# Side-chain recognition of a Flavobacterium DUF5619 protein by an antibody Fv

The target was a DUF5619 domain-containing protein from Flavobacterium.

Target sequence: MKYTEEQILAKAKKVMKDVKGKFYSEDCVEGALYQKADKIISGKNKNKIMPTWNVSIKAIFNNIDILTISDETGEPLFYMNFNTLFFDIEKDERGYFRVGLPRD

Starting Fv, numbered sequentially along each chain: VH: QVQLQESGPGLVKPSQTLSLSCTVSGGSSSISKSYWSWIRQYPGKGLEWIGYISYSGDTYYNPSLKSRITISQHTSENQFSLKLNSVTVADTAVYYCARIPDNSSPKTGDLIWGQGTMVTVSS VL: QSVLTQPPSASGSPGQSVTISCTGTSSDVGGGFVVSWYQHHPGKAPKLIISENNKRPSGVPDRFSGSKSGNTASLTVSGLQAEDEAEYYCSSIIDDRRLVFGGGTKLTVL

Structure prediction before any mutation:
Amino acid sequence: MKYTEEQILAKAKKVMKDVKGKFYSEDCVEGALYQKADKIISGKNKNKIMPTWNVSIKAIFNNIDILTISDETGEPLFYMNFNTLFFDIEKDERGYFRVGLPRD
Amino acid sequence: QVQLQESGPGLVKPSQTLSLSCTVSGGSSSISKSYWSWIRQYPGKGLEWIGYISYSGDTYYNPSLKSRITISQHTSENQFSLKLNSVTVADTAVYYCARIPDNSSPKTGDLIWGQGTMVTVSS
Amino acid sequence: QSVLTQPPSASGSPGQSVTISCTGTSSDVGGGFVVSWYQHHPGKAPKLIISENNKRPSGVPDRFSGSKSGNTASLTVSGLQAEDEAEYYCSSIIDDRRLVFGGGTKLTVL
Repeated sequence: MKYTEEQILAKAKKVMKDVKGKFYSEDCVEGALYQKADKIISGKNKNKIMPTWNVSIKAIFNNIDILTISDETGEPLFYMNFNTLFFDIEKDERGYFRVGLPRD
Repeated sequence: QVQLQESGPGLVKPSQTLSLSCTVSGGSSSISKSYWSWIRQYPGKGLEWIGYISYSGDTYYNPSLKSRITISQHTSENQFSLKLNSVTVADTAVYYCARIPDNSSPKTGDLIWGQGTMVTVSS
Repeated sequence: QSVLTQPPSASGSPGQSVTISCTGTSSDVGGGFVVSWYQHHPGKAPKLIISENNKRPSGVPDRFSGSKSGNTASLTVSGLQAEDEAEYYCSSIIDDRRLVFGGGTKLTVL
């Protein structure tokens, strides 16, 4: 593991604050699970095997979304909502965002 | 089976606060994870979701109404409530309370509705 | 203003089929979010008739069916009966943000 769980949870909170905007909840980041050999299922890294952290995110009605963060870079890769839709995560001068979704 | 019954005044004057209660009765154990919602239906228009309160007290409001809404739970009385401040004629609607059960994963936001109560805002 | 667009009315004769559309955008219905349908008879509580695009809850007649393609969800009522005269609303969660409804469709059985 290149990053600690504490570092990953701190990054996840930053990502979620940017992504959710006015819908952000301070307690939405629930925990992180390390995977040494995760087969990536979305985005530019699709089908690569890499170490990741899967961060559980509390969604509306206490559904669970998953934020995947690379253990190689400490950067978010993509977001899976509770309906199993995948959104790549990118960053610009305003912060992190889910590709294809409106920004607050 | 959980049953929901709305109560409150049928007539409210403009600029006043609309106050409604929803009494929750019946049901099995584990309703503590339910989400308690308010929805309204305008005359000649569709439905508008107002917001919810979870059993733990977390609230979430429709941004279009957020500045005027308070949803509260009164657990000892098996009730939850809606206050809508500074009403106008545009707030005339049938108001429903509803339950979102915590008996599936993922939760789709599917509603179990009360009967509704008509609220008219008029001088 | 409704994010989900429904025709304001639909009609059919007893025994026929009627399809009611619910159109969103690629960021909601077309983005793979699930759609629910409610039947509302005046003076009664609205009733869930379709969940998760095409699933019928227990007690809902099999003449009610749902589907979703692209940006449009559809409710089909086959074998129309007088009791099917009601208002019909589609509903969805937009990107885990909030619950929204279509504008409603008044179904008349002729």

All structures and effects described here were predicted by a structural model and, however plausible, were not verified by experiment.

## CDR-H3 and CDR-L1

The first variant, VH K107F, was far inferior to the starting sequence by the score. In CDR-H3, the lysine had lain against target F61, with a backbone hydrogen bond to target N63. Phenylalanine might have seemed a natural aromatic partner, but the model could not place this variant reliably, leaving the cause unknown.

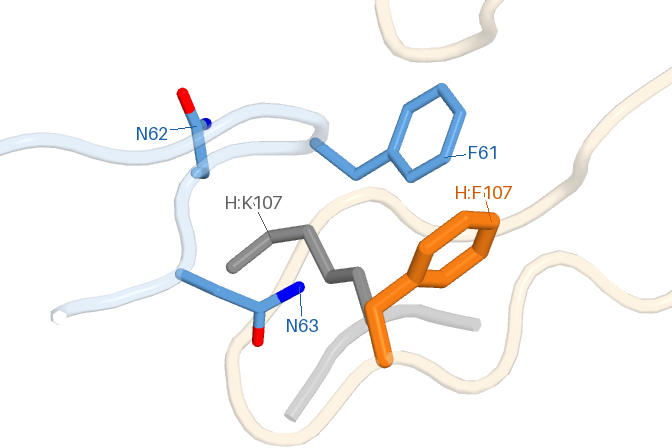
VH K107F near target F61, N62 and N63, with the old side chain gray, the new one orange and target residues blue. Here and below, any dashes link polar atoms that lie close in one sampled model; the text goes by what most predictions agree on, which may be fewer bonds.

VL G32Y, in CDR-L1, was predicted to impair binding. The glycine had only grazed target N83 and L85. The loop may have needed its small size or flexibility, although no dependable structure emerged to show this.

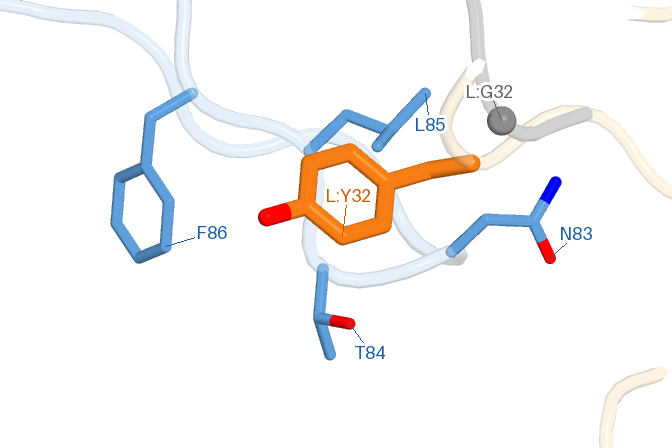
VL G32Y laid onto the earlier pose, near target N83, T84, L85 and F86.

## The light-chain loops

The substitution VL R97S proved superior by the score and entered the parent sequence, the best design so far. This CDR-L3 arginine had contacted target F23 and formed a salt bridge with target D104, but sat near the like charge of target R98. Serine merely brushed target K20 and I60. Some contacts elsewhere were lost, while CDR-L1 gained hydrogen bonds to target G100 and N81, suggesting that removing a bulky cation let the Fv settle differently.

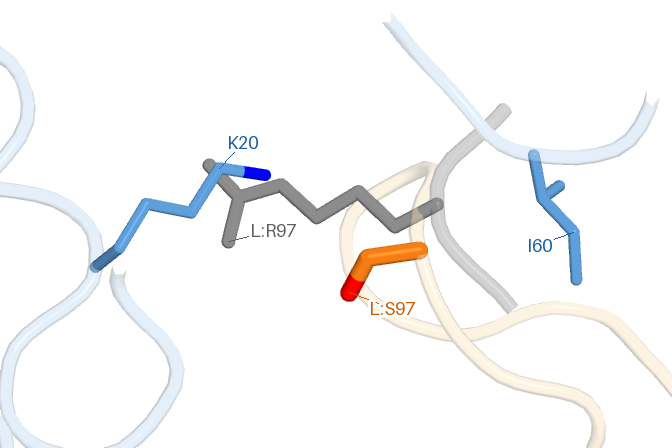
VL R97S near target K20 and I60, with the old binder laid onto the new pose.

Together, VL S27L and VL R98L were predicted to improve binding greatly, and both were kept. In CDR-L1, leucine packed against target L101 and P102, which serine had scarcely reached. In CDR-L3, the other leucine retained the arginine's contact with target F23, without the charge. VL I94 also met F23, and VH K66 gained a salt bridge to target D27. Both leucines suited their nonpolar partners, but their contributions could not be separated.

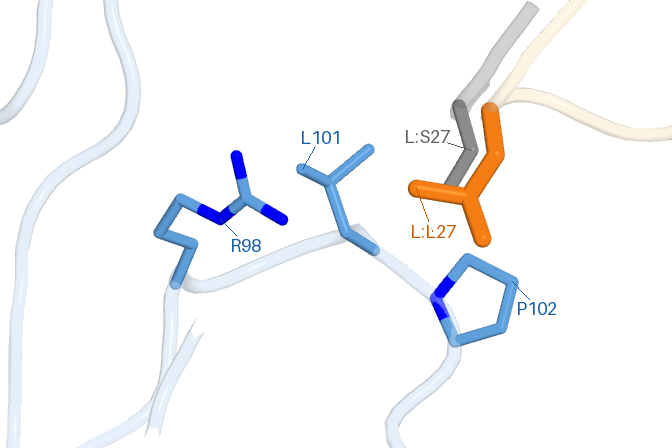
VL S27L near target R98, L101 and P102.

VL I93L was inferior to this new parent sequence by the score. Both isomers rested on target I60 and F61, so the CDR-L3 contacts did not explain the difference.

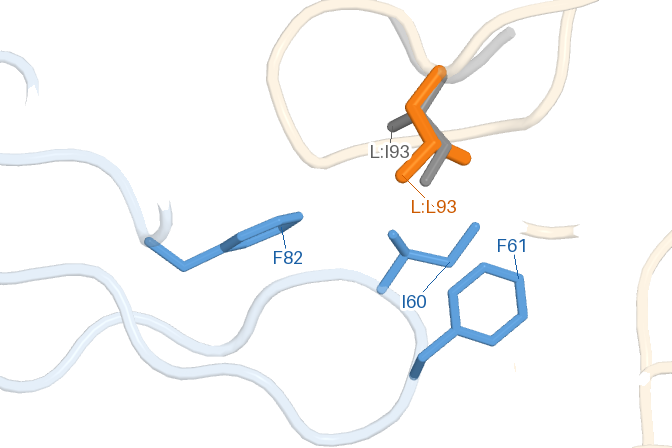
VL I93L near target I60, F61 and F82.

Predicted binding also suffered with VL L27W. Tryptophan kept target P102 but traded L101 for F23. With both serine and tryptophan on the lower-ranked side of their comparisons, a medium aliphatic side chain seemed the closest fit.

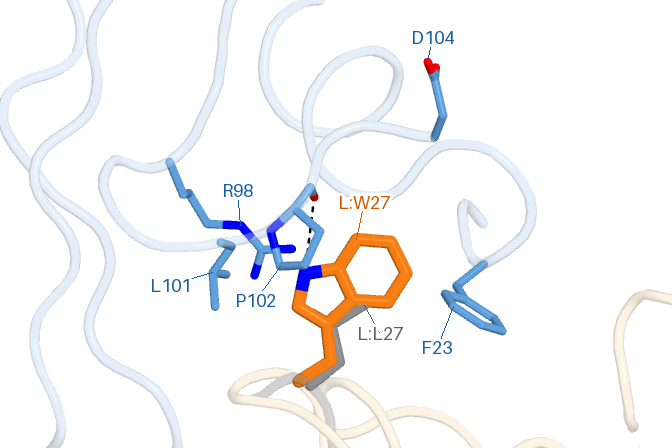
VL L27W near target F23, R98, L101, P102 and D104.

The reversion VL S97R was predicted to impair binding severely. In the parent sequence, serine now donated or accepted a hydrogen bond with target K20. Arginine instead contacted target F23 and bonded to the backbones of F23 and K58. Meanwhile, VH K66 lost target S25 and D27, and VL D96 lost its bond to target F82. As before, the long side chain appeared to change how the Fv sat, outweighing its local gains.

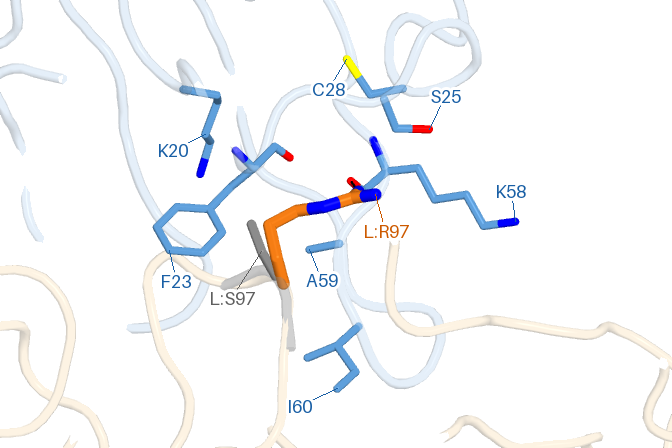
VL S97R near target K20, F23, S25, C28, K58, A59 and I60.

By the score, VL S26V was inferior. Serine had lightly touched target G100, L101 and P102, whereas valine packed against the last two. The added contact did not account for the result, though this CDR-L1 position may have preferred a polar side chain.

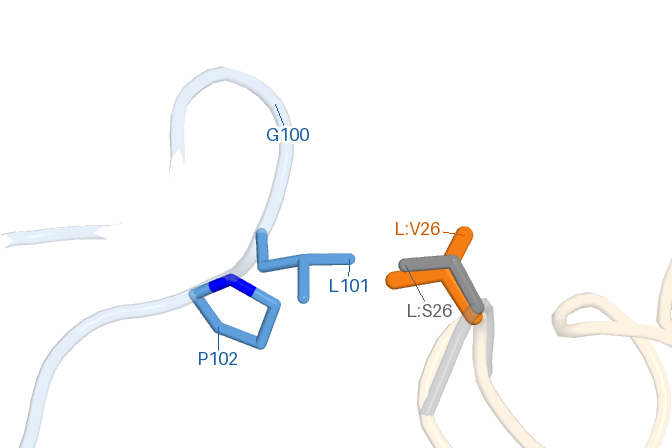
VL S26V near target G100, L101 and P102.

## Around target I60 and F61

VH Y52H, in CDR-H2, was predicted to impair binding. Histidine preserved both the packing on target F61 and the hydrogen bond to its backbone, and VH K107 gained contact with target F82. These contacts offered no explanation, but the smaller, more polar ring perhaps covered F61 less well.

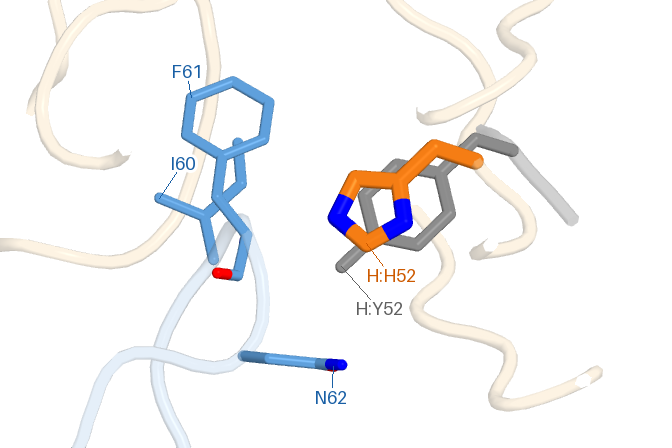
VH Y52H near target I60, F61 and N62.

The charge reversal VL D96R was far inferior by the score. Although close to the like charge of target D65, this CDR-L3 aspartate had nestled against D65, N81 and F82, bonding to the backbones of target I60 and F82. Arginine did not pair with D65, and instead reached target F23 and D104. VL S97 took over a bond to I60, while VH Y60 lost its packing on target K58 and A59. The short aspartate apparently held the loop in register.

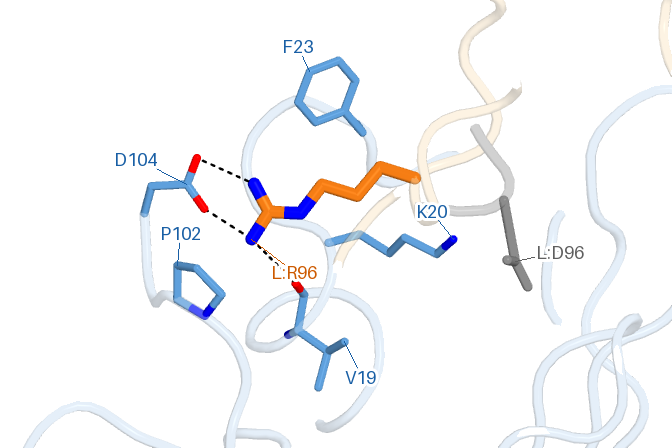
VL D96R near target V19, K20, F23, P102 and D104, with the old binder laid onto the new pose.

A large predicted impairment followed VH Y35N, in CDR-H1. Tyrosine had packed on target F61 and hydrogen-bonded to both its backbone and target N62. Asparagine barely reached either residue, and VH K66 lost its bonds to target S25 and D27. Polarity without reach was evidently insufficient.

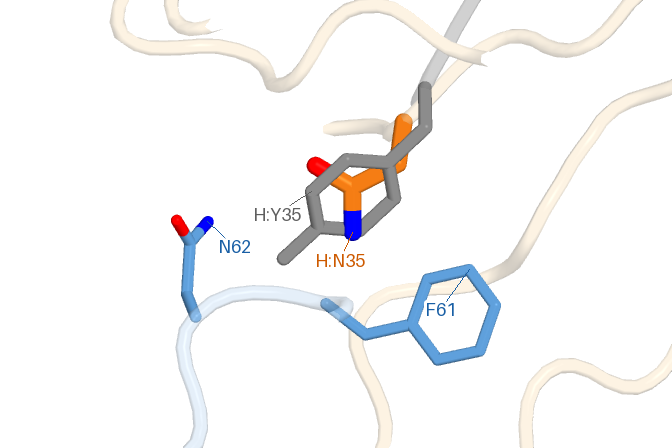
VH Y35N near target F61 and N62.

## CDR-L1 and the heavy-chain loops

VL F33Y was predicted to improve binding and joined the parent sequence. Either ring packed against target F82. The added hydroxyl may have suited the polar neighborhood of target N81 and N83, but no new hydrogen bond appeared to support that reading.

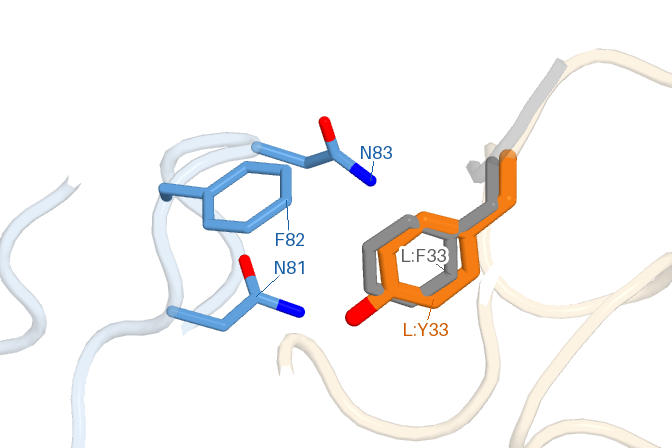
VL F33Y near target N81, F82 and N83.

A variant combining VL G31A and VL G32S was far inferior by the score. The glycines had skimmed target N83, with VL G31 also grazing L85. Alanine still only brushed L85, while serine packed on both residues. Farther away, VH Y60 lost its hydrogen bond to target I60, and VH K66 again lost S25 and D27. Added side chains may have distorted the loop, though neither substitution could be blamed alone.

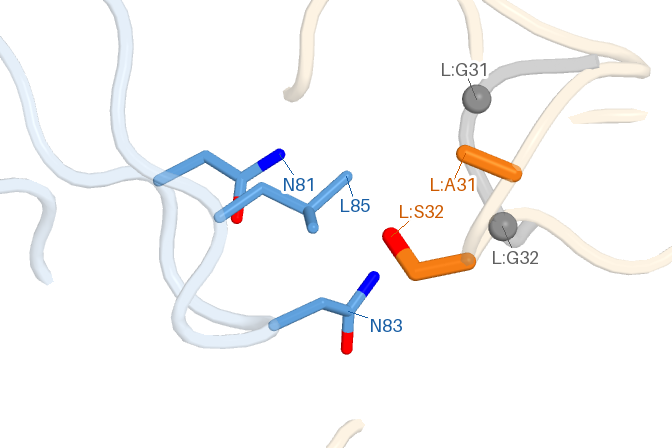
VL G31A and VL G32S near target N81, N83 and L85.

With VH Y35H, predicted binding was sharply impaired. Histidine kept a ring against target F61 but lacked the tyrosine's hydrogen bonds to F61 and N62. The bonds from VH Y60 and VH K66 also disappeared, despite new contacts with target I60 and F82. Read alongside the asparagine variant, this suggested a need for both the ring and its far-reaching hydroxyl.

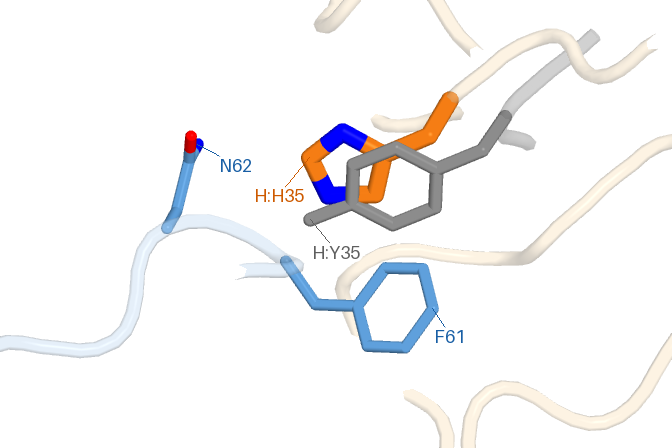
VH Y35H near target F61 and N62.

VH Y52R with VL G31L gave a variant far inferior by the score. Arginine gave up the tyrosine's packing and hydrogen bond at target F61, and VH Y35 lost its packing there too. Leucine reached target F87, where glycine had grazed N83 and L85. VH D58 gained a salt bridge to target K58, but this seemed poor compensation for uncovering F61. The cost could not be divided between the substitutions.

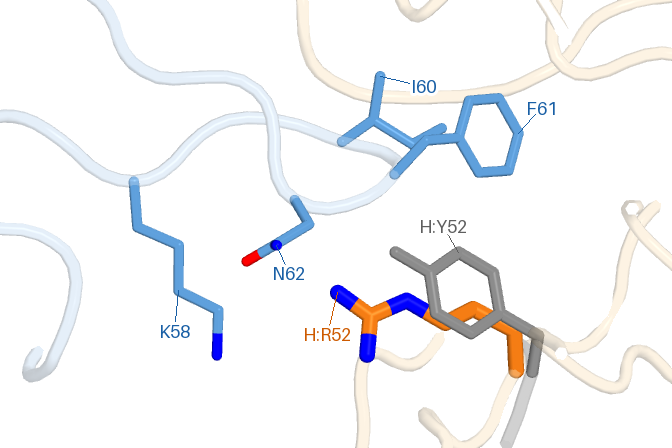
VH Y52R near target K58, I60, F61 and N62.

Finally, VL S26N left predicted binding essentially unchanged and was not adopted. Asparagine added a hydrogen bond to the backbone of target G100, which serine had only touched. Unlike valine it was tolerated, consistent with a polar position where a bond to the target might merely replace one to water.

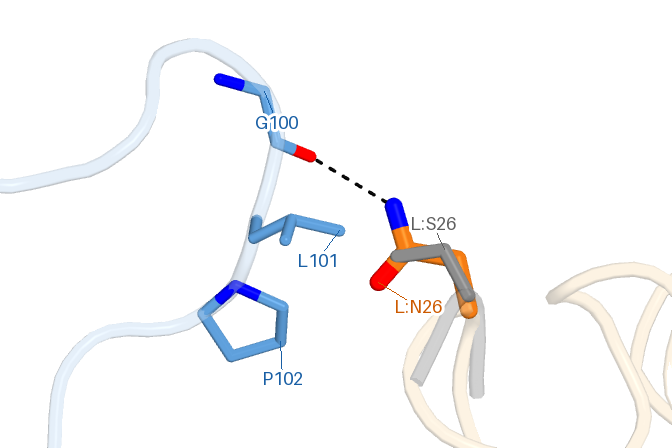
VL S26N near target G100, L101 and P102.

## The interface as a whole

The best design carried VL S27L, F33Y, R97S and R98L, with VH unchanged. It was far superior to the starting Fv by the score, and its interface was predicted with confidence.

Final sequence: VH: QVQLQESGPGLVKPSQTLSLSCTVSGGSSSISKSYWSWIRQYPGKGLEWIGYISYSGDTYYNPSLKSRITISQHTSENQFSLKLNSVTVADTAVYYCARIPDNSSPKTGDLIWGQGTMVTVSS VL: QSVLTQPPSASGSPGQSVTISCTGTSLDVGGGYVVSWYQHHPGKAPKLIISENNKRPSGVPDRFSGSKSGNTASLTVSGLQAEDEAEYYCSSIIDDSLLVFGGGTKLTVL

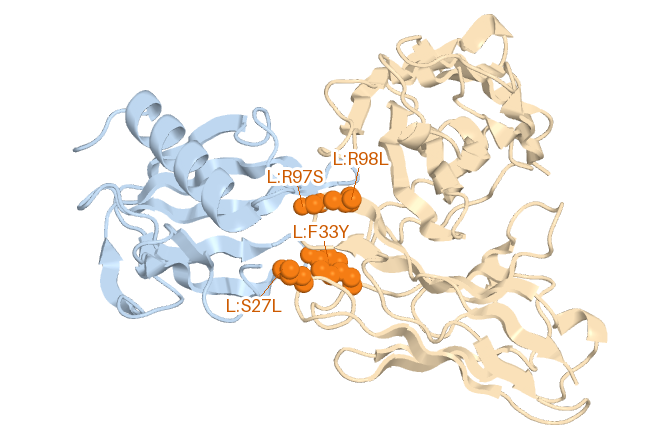
The final complex, with the target pale blue, the binder pale orange and side chains differing from the start as orange spheres.

The predictions favored enclosing target I60 and F61 with aromatic and aliphatic side chains. Tyrosines at VH 35 and VH 52 combined packing with hydrogen bonds to the F61 backbone, supported by VH K107 and VL I93. VH W49, Y60 and I100 and VL L99 completed the enclosure, though they were never varied. Around it, the favored design placed leucine at VL 27 against target L101 and P102, leucine at VL 98 against F23, and tyrosine at VL 33 against F82.

At the polar contacts, the predictions favored short side chains in CDR-L3: aspartate at VL 96 and serine at VL 97. VL D95 paired with target K20 and R98, and VH K66 with target D27, a salt bridge missing from several of the poorest variants. VL 26 accepted serine or asparagine. The predictions argued against arginine at VL 96 or 97, tryptophan at VL 27, replacing either tyrosine at VH 35 or 52, and adding bulk to the glycine pair at VL 31 and 32, even where a substitution offered new local contacts.